Case study: a two-helix minibinder on a ketosteroid isomerase homolog

Near the C-terminal end of the target, a ketosteroid isomerase homolog, a helix presents an arginine at the edge of a largely nonpolar surface. A binder that covers this surface must satisfy a full positive charge and greasy side chains within a few residues of each other.

Target sequence: MMQSTATSDHISSSEAATLERFIHVYQALRKDNLDTLDTIYSHDVVFEDPAHRIEGYDNLARYFDTMYTNVTDCRFEIHDHAVNGDIAFISWTMTLSHPKLEGGAERAVKGCTKLGLKEGRVVMHRDFFDLGEMLYEALPVLGSAVKMIKKRLGQ

Starting binder, a 69-residue minibinder: SKEEQLERIANYLGLARLFRALYRIQVRQAREAGGNVTPEEAEIIRQTREVAEEYERRYKRAVREFMAQ

The two are predicted to dock like this:
């Protein structure tokens, strides 16, 4: 049966599957495949980091294109993650290099993100990084909290 | 500057809300388990709440300092 409740379930991706796809896209993200971001974000996404608020996928794509224009390499590693209902949490490291910074030496930025999920897509994305000493002290607690939440979800 | 102060206020509020959301989920999961949490789990819940409360305190202080100028 090609049109069943399974078709409806297929359209409504699970939140866990949505987060898994987000992680895979971001960990594979490079300057030459930025268009893969359209597979994880809604067209009306709101994206925020400490310096920017970006509304809509077209603006987000332009932001990423600009950001990647000036780097030799920019890669993400996602560490702790969990989803509960329509909200997901991740911790990550971004490693980047720029030819005019310290002879092209790599730099690492650690951070965390809150995601809002809807209909198999990210509709809200808020990054936290470079907020000084306190974020570094809070990241282990975030990791522990996420692991605890995830463990109970997988009972 | 005022811009830096407002950015700090927004960041403290955002982090306070993030850790408060984690804490609410933890409490809901503990309640659904009939309050049956291990000592390790109880410590993680306590730490999550304390981080949320610390960012809430910093938010309030930053607002107070901004309003005083």
């Amino acid at each position: 049966m090609m049109q069943s409740t399974a078709t409806s379930d297929h359209i409504s991706s699970s939140e866990a599957a949505t987060l898994e796809r987000f992680i895979h896209v971001y960990q594979a993200l490079r300057k030459d495949n930025l268009d893969t971001l359209d597979t994880i974000y809604s067209h009306d996404v709101v994206f925020e980091d400490p310096a920017h608020r970006i509304e809509g996928y077209d603006n987000l794509a332009r932001y990423f294109d600009t950001m990647y224009t000036n780097v030799t390499d920019c890669r993400f590693e996602i560490h702790d993650h969990a989803v509960n209902g329509d909200i997901a949490f991740i911790s990550w490291t971004m490693t980047l290099s720029h030819p005019k910074l310290e002879g092209g030496a790599e730099r690492a930025v650690k951070g965390c993100t809150k995601l809002g999920l809807k209909e198999g897509r990210v509709v809200m994305h808020r990054d936290f990084f470079d907020l000084g000493e306190m974020l570094y002290e809070a990241l282990p607690v975030l990791g522990s909290a996420v692991k605890m939440i995830k463990k109970r979800l997988g009972q | 500057s005022k811009e830096e102060q407002l950015e700090r206020i927004a960041n403290y509020l955002g982090l306070a809300r993030l850790f408060r959301a984690l804490y609410r989920i933890q409490v809901r999961q503990a309640r659904e388990a009939g309050g049956n949490v291990t000592p390790e789990e109880a410590e993680i819940i306590r730490q999550t709440r304390e981080v949320a409360e610390e960012y809430e305190r910093r938010y309030k202080r930053a607002v107070r300092e901004f309003m005083a100028q």

That arginine is Arg152. Around it on the target lie Met148, Ile149 and Lys151, and further along are Ala138, Val141, Leu142 and Ala145. Strand residues Asn84, Phe89, Phe128 and Arg126 form another part of the site, with the loop at Pro50 and Ala51 at its margin. The binder lays two helices across this surface. Helix 1 supplies most of the contacts, from Asn11 to Gln29, while helix 2 contributes Glu41 through Tyr55. Structures and outcomes alike are a model's predictions; none has been measured.

In each trial the changes are made to the template, the best design so far, and are kept only if the result scores above it. Residues written with an arrow are always the binder's.

Trial 1. Glu7→Leu + Leu15→Ile + Gln29→Met + Glu41→Arg. In the template, Glu7 grazes target Pro50 and Ala51, and Leu15 lies against target Phe128. The Gln29 side chain hydrogen-bonds to the backbone of target Ile149 and rests on Ile149 and Arg152. Glu41 touches target Met148 and forms a salt bridge with Arg152. Predicted affinity is far lower, and the template stands. The model finds no reliable placement for this variant, so there are no new contacts to read. One likely contributor is Arg41, which would bring a positive charge towards the target's own arginine, but four changes came together and none can be singled out.

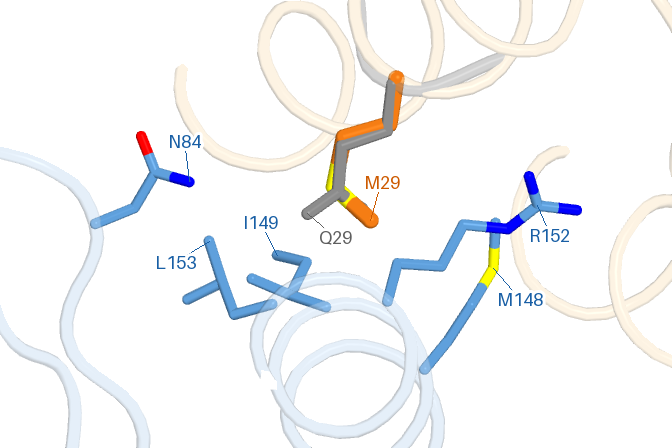
Close-up of Gln29→Met laid onto the earlier design's pose, with the old side chain gray, the new one orange and target residues Asn84, Met148, Ile149, Arg152 and Leu153 blue. The close-ups each come from a single predicted structure, whose polar contacts are dashed; the text counts only contacts that most of the models share.

Trial 2. Ala33→Val + Asn36→His + Glu41→Leu + Arg58→Lys. Ala33 grazes target Arg152, and Asn36, in the loop between the helices, hydrogen-bonds to that same arginine through its own backbone. Glu41 holds the salt bridge to Arg152, and Arg58 lightly meets target Met134. The variant scores far below the template and is dropped. Again the pose is unreliable. Leucine cannot pair with a positive charge, which may be part of the cost, though the other three changes remain possible causes.

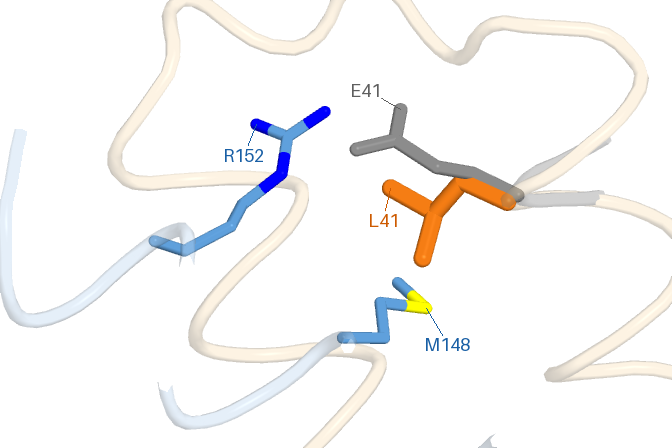
Close-up of Glu41→Leu laid onto the earlier design's pose, with target residues Met148 and Arg152.

Trial 3. Glu41→Gln + Gln47→Trp. Glu41 is the partner of target Arg152; Gln47, further along helix 2, lies against target Val141. Far lower predicted affinity follows, and neither change is kept. No dependable pose emerges. Glutamine is close to glutamate in size but carries no charge, so the loss of the ionic pair is a plausible reason; the much larger tryptophan is another suspect, and this trial cannot separate them.

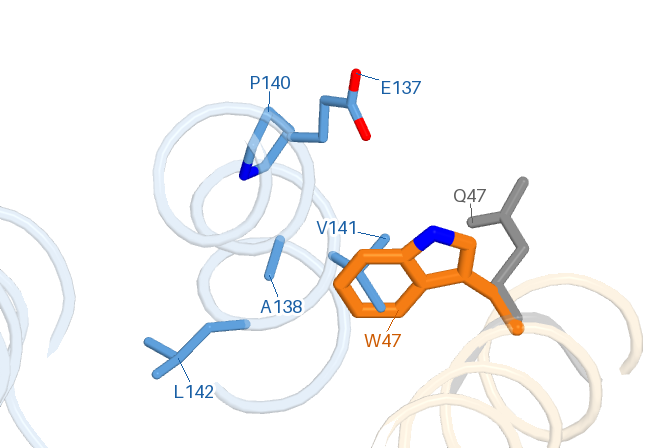
Close-up of Gln47→Trp laid onto the earlier design's pose, with target residues Glu137, Ala138, Pro140, Val141 and Leu142.

Trial 4. Leu15→Met + Phe19→Thr + Leu22→Asp + Tyr55→Gly. Leu15 covers target Phe128, Phe19 sits against target Ala138, Val141 and Leu142, and Leu22 meets target Phe89 and Ala145. On helix 2, the Tyr55 side chain hydrogen-bonds to the backbone of target Met134 and also touches Met134 and Ala138. The result scores below the template, which is retained. The model gives no trustworthy arrangement. Taken together, the changes remove much nonpolar surface and place a charged aspartate where leucine faced greasy residues, a likely reason for the drop, with no single change isolated.

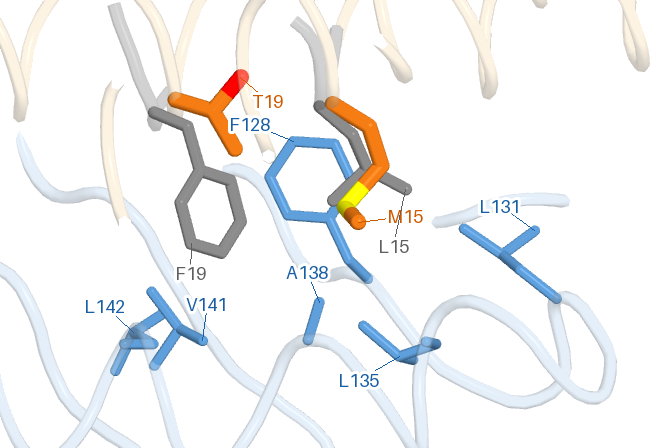
Close-up of Leu15→Met and Phe19→Thr laid onto the earlier design's pose, with target residues Phe128, Leu131, Leu135, Ala138, Val141 and Leu142.

Trial 5. Phe19→Tyr. This single change adds one hydroxyl group to the ring that rests on target Ala138, Val141 and Leu142. Predicted affinity is far lower, so phenylalanine stays. The variant has no reliable pose. Since the neighbouring target side chains are all nonpolar, the added polar group is probably poorly accommodated.

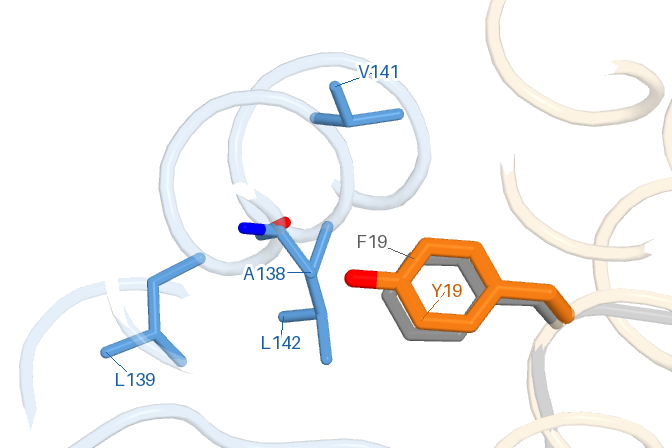
Close-up of Phe19→Tyr laid onto the earlier design's pose, with target residues Ala138, Leu139, Val141 and Leu142.

Trial 6. Leu18→Met + Gln26→Met. Leu18 lies against target Phe89 and Phe128; Gln26 rests on target Met148 and Ile149. The pair scores far above the template, and both changes are carried forward. Met18 now reaches target Cys112, Thr113, Lys114 and Leu142 as well as the two phenylalanines, and Met26 adds Ala145 to its earlier partners. Elsewhere, Glu7 settles against target Ala51 and the Asn11 side chain gains a hydrogen bond to the backbone of target Pro50, while Gln29 gives up its packing against Ile149. Methionine's long, nonpolar side chain probably suits this surface, but the two changes are not separated.

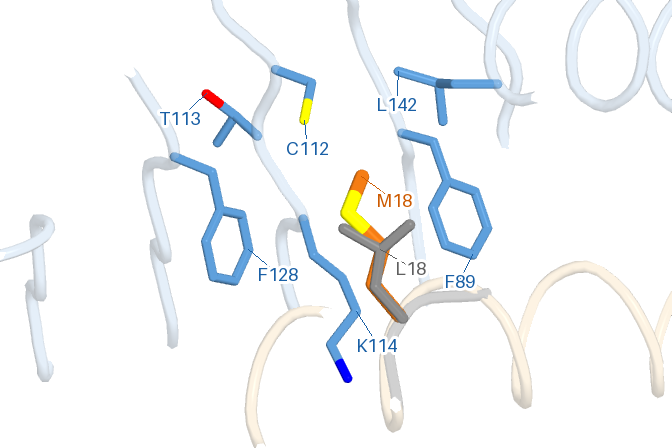
Close-up of Leu18→Met, with target residues Phe89, Cys112, Thr113, Lys114, Phe128 and Leu142.

Trial 7. Gln29→Tyr. In the new template, the Gln29 side chain still hydrogen-bonds to the backbone of target Ile149 and lies along target Arg152. The change scores far below the template and is discarded. Tyr29 finds partners of its own: a hydrogen bond to target Asn84 and contact with Ile149, Arg152 and Leu153. Yet binder Asn11 loses its bond to the Pro50 backbone, and binder Ile44 comes away from target Met148. The bulkier ring may disturb the fit around it, although the contacts alone do not account for so large a fall.

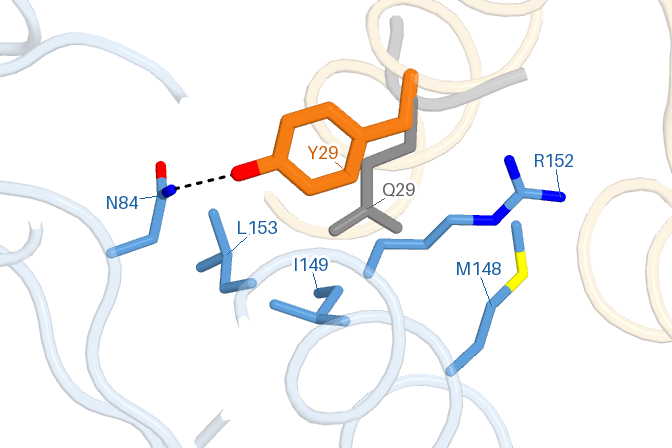
Close-up of Gln29→Tyr, with target residues Asn84, Met148, Ile149, Arg152 and Leu153.

Trial 8. Met26→Phe + Glu41→Ile. Met26 touches target Ala145, Met148 and Ile149, and Glu41 keeps its salt bridge with target Arg152. Predicted affinity is far lower; the template is unchanged. Phe26 meets the same three target residues as methionine did, whereas Ile41 only skims Met148 and forms no salt bridge. Binder Asn11 also loses its hydrogen bonds to the Pro50 backbone and to target Arg126, and binder Ile25 loses Ile149. The missing charge at position 41 is a reasonable explanation, but Phe26 is not cleared.

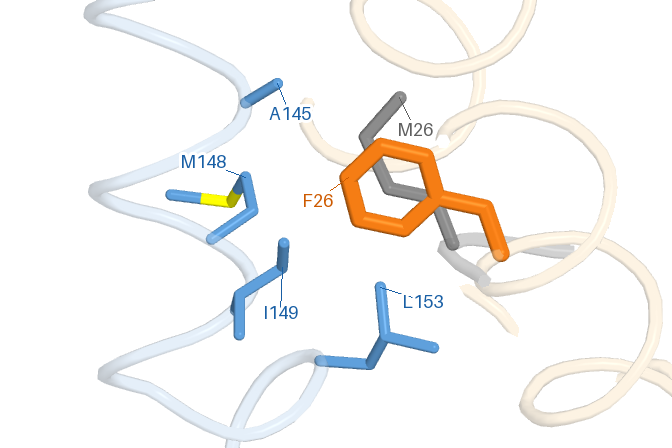
Close-up of Met26→Phe, with target residues Ala145, Met148, Ile149 and Leu153.

Trial 9. Ala21→Arg + Glu41→Tyr. Ala21 is a small residue of helix 1 resting on target Phe89, and Glu41 is again the partner of target Arg152. The double change scores far below the template and goes no further. The model cannot place it with confidence. A long, charged arginine is a poor substitute for alanine beside a phenylalanine, and this may contribute, as may the loss of the acid; the trial does not divide the blame.

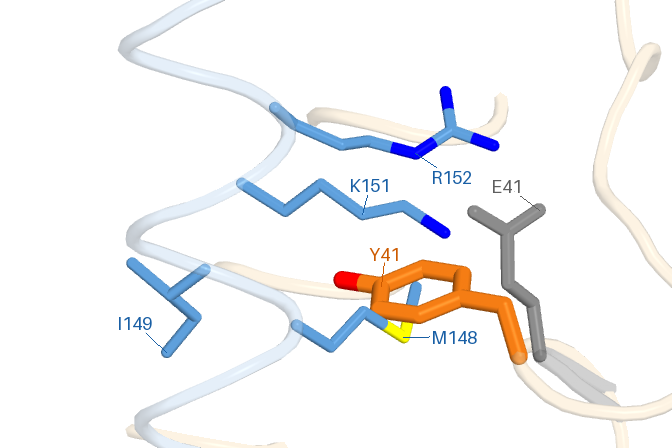
Close-up of Glu41→Tyr laid onto the earlier design's pose, with target residues Met148, Ile149, Lys151 and Arg152.

Trial 10. Glu41→Trp. Here position 41 changes alone, replacing the acid that touches target Met148 and pairs with Arg152. Far lower predicted affinity results, and glutamate remains. No firm pose is available. Tryptophan offers a large aromatic surface but no negative charge, so the likeliest loss is the partner for the target's arginine.

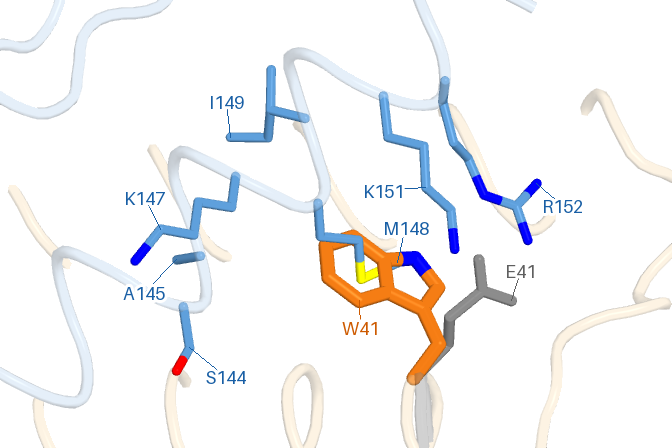
Close-up of Glu41→Trp laid onto the earlier design's pose, with target residues Ser144, Ala145, Lys147, Met148, Ile149, Lys151 and Arg152.

Trial 11. Glu41→Asp. The change shortens the side chain that bridges to target Arg152 while keeping its charge. Predicted affinity is higher, and Asp41 enters the template. It still touches target Met148, but its salt bridge now goes to the neighbouring Lys151, and the backbone hydrogen bond from binder Asn36 to Arg152 disappears. Retaining a negative charge near two basic target residues fits the result; why aspartate should surpass glutamate here is not evident from the contacts.

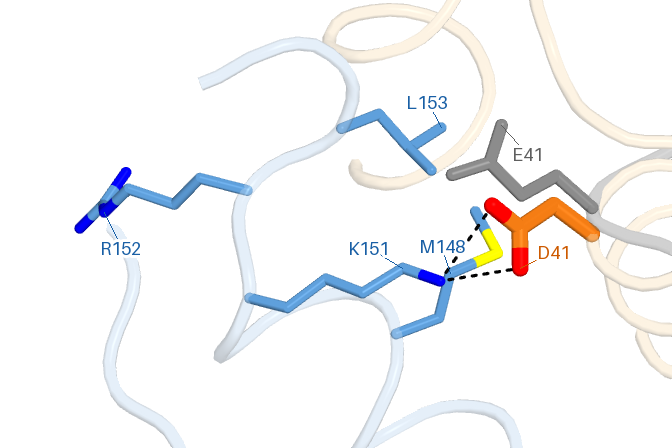
Close-up of Glu41→Asp, with target residues Met148, Lys151, Arg152 and Leu153.

Trial 12. Arg17→Met + Arg28→Lys + Gln47→Ser + Val51→Phe. Arg17 only skirts target Lys114, whereas Arg28 hydrogen-bonds to target Asn84. Gln47 and Val51, both on helix 2, lie against target Val141. The combination scores far below the template and is rejected. Its pose is not dependable. Swapping valine for the much larger phenylalanine could upset the approach of helix 2, but any of the four changes might be responsible.

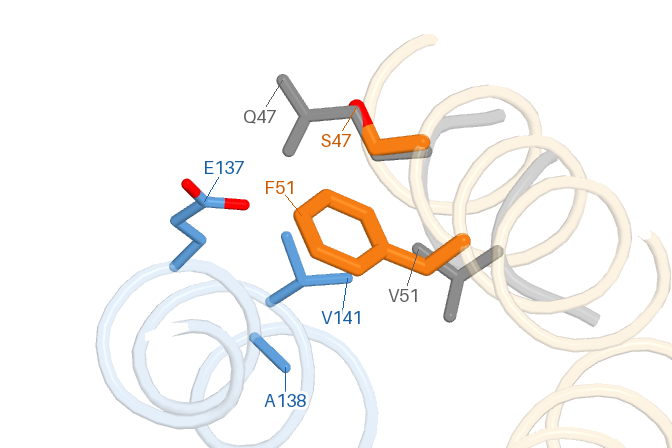
Close-up of Val51→Phe and Gln47→Ser, with target residues Glu137, Ala138 and Val141.

Trial 13. Gln29→Leu. Gln29 spends its polar side chain on a hydrogen bond to the backbone of target Ile149 and also rests on target Arg152. Predicted affinity is lower, and glutamine is kept. Leu29 touches both Ile149 and Arg152, and the backbone bond from binder Asn36 to Arg152 returns. The lost side-chain hydrogen bond is the probable cost, one that the added nonpolar contact does not repay in this template.

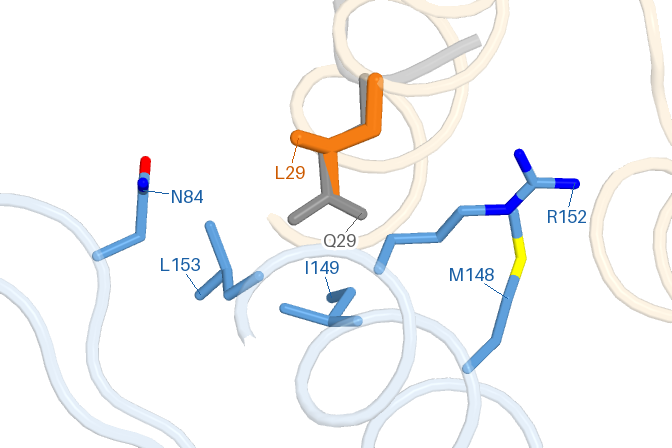
Close-up of Gln29→Leu, with target residues Asn84, Met148, Ile149, Arg152 and Leu153.

Trial 14. Gln29→Leu + Asp41→Glu + Ile44→Thr + Tyr55→Phe. Gln29 and Asp41 hold the Ile149 backbone and Lys151 of the target, respectively. Ile44 lies against target Ser144, Ala145 and Met148, and the Tyr55 side chain bonds to the Met134 backbone while touching Met134 and Ala138. This set scores above the template, and all four changes are carried forward. Leu29 meets target Ile149, Arg152 and Leu153; Glu41 restores the salt bridge to Arg152; Thr44 keeps Ser144 and Ala145 but leaves Met148; Phe55 keeps its packing without the hydrogen bond. Binder Asn36 again bonds to Arg152 through its backbone. Leu29 alone lowered the prediction in this same template, so the gain must depend on the other changes or on the combination. The contacts do not say which.

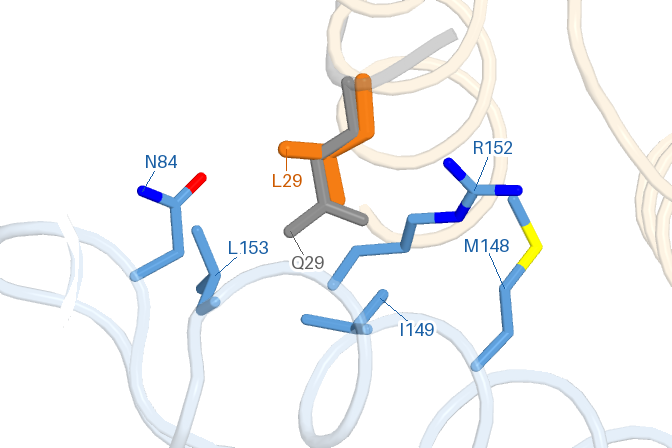
Close-up of Gln29→Leu in the four-change variant, with target residues Asn84, Met148, Ile149, Arg152 and Leu153.

Trial 15. Arg17→Ala + Phe19→Tyr. Arg17 makes only slight contact with target Lys114, and Phe19 covers target Ala138, Val141 and Leu142. Predicted affinity is far lower, and the template holds. Ala17 has no lasting target contact. Tyr19 retains all three neighbours and even gains a side-chain hydrogen bond to the backbone of Ala138, but binder Met18 loses target Thr113 and Lys114. As in trial 5, a polar group in nonpolar surroundings is the likely burden, with Ala17 a possible contributor.

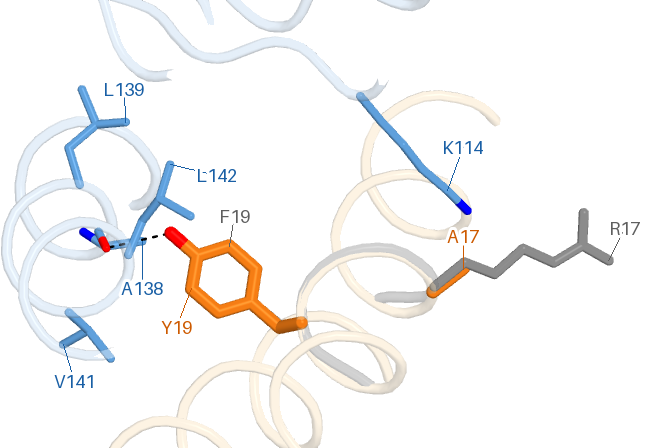
Close-up of Phe19→Tyr and Arg17→Ala, with target residues Lys114, Ala138, Leu139, Val141 and Leu142.

Trial 16. Arg28→Leu. Arg28, on helix 1, hydrogen-bonds to target Asn84. Its replacement scores far below the template, so arginine is retained. The model offers no reliable pose. Leucine's side chain cannot form a hydrogen bond, which probably leaves the polar asparagine without its partner.

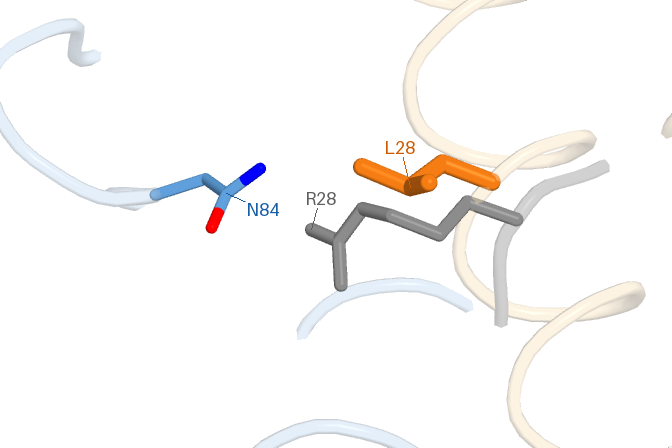
Close-up of Arg28→Leu, with target residue Asn84.

Trial 17. Glu7→Leu + Asn11→Gln + Leu22→Pro + Phe55→Ser. Glu7 rests on target Ala51. The Asn11 side chain hydrogen-bonds to the Pro50 backbone and to Arg126 of the target, and the residue also touches Pro50 and Leu131. Leu22 covers target Phe89, Leu142 and Ala145, while Phe55 covers Met134 and Ala138. Predicted affinity is far lower, and none of the changes is adopted. No credible pose results. Proline within a helix tends to disrupt it, so Pro22 is a strong suspect, though not an isolated one.

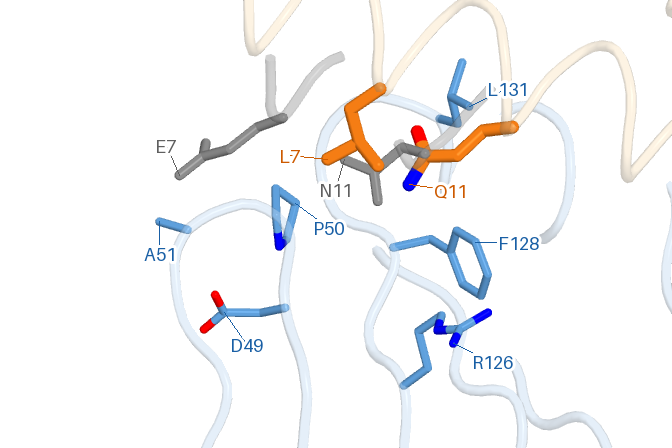
Close-up of Asn11→Gln and Glu7→Leu, with target residues Asp49, Pro50, Ala51, Arg126, Phe128 and Leu131.

The overall best is the design from trial 14, which scores far above the start. It differs from the start by Leu18→Met, Gln26→Met, Gln29→Leu, Ile44→Thr and Tyr55→Phe; position 41 has returned to glutamate. The model is confident of its interface.

Final binder: SKEEQLERIANYLGLARMFRALYRIMVRLAREAGGNVTPEEAETIRQTREVAEEFERRYKRAVREFMAQ

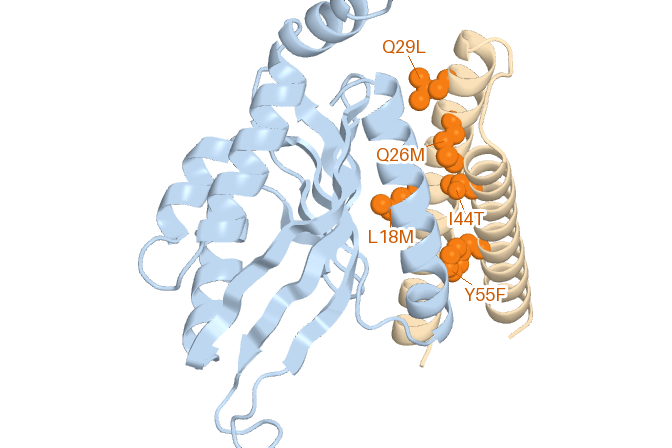
The whole final complex, with the target pale blue, the binder pale orange and the side chains that differ from the start shown as orange spheres.

What this target wants from a binder, as far as the predictions show, is a nonpolar helix 1 with a few well-placed polar groups, and an acid on helix 2. Position 41 gives the clearest lesson. Aspartate and glutamate both appear in improved designs, reaching Lys151 or Arg152 of the target, while every uncharged or positive replacement accompanies a large fall. Tryptophan shows this alone; the others came with further changes.

At position 19, the predictions favor phenylalanine against target Ala138, Val141 and Leu142. Tyrosine fails by itself, and an extra hydrogen bond does not rescue it in company. Methionines at 18 and 26 are favored as a pair along the surface from target Phe89 to Ile149, but their separate contributions are unknown. Leucine at 22 and a small alanine at 21 suit the area around Phe89, although their replacements were tested only in mixtures.

Polar contacts matter where the target offers a partner. Arg28 facing target Asn84 should be kept, since leucine there is strongly disfavored. Asn11 serves the Pro50 backbone and Arg126, with only mixed evidence against glutamine. Position 29 depends on context: leucine is worse than glutamine alone but belongs to the best combination, and tyrosine is disfavored. Phe55 and Thr44 are likewise supported only as parts of that combination.

On helix 2, Gln47 and Val51 fit against target Val141, and the larger or smaller side chains tried there all came in failing mixtures. The predictions therefore advise against removing the acid at 41, adding a hydroxyl at 19 or losing the hydrogen-bonding side chain at 28. They also urge caution with bulk at 29, and with charge or proline on the buried face of helix 1.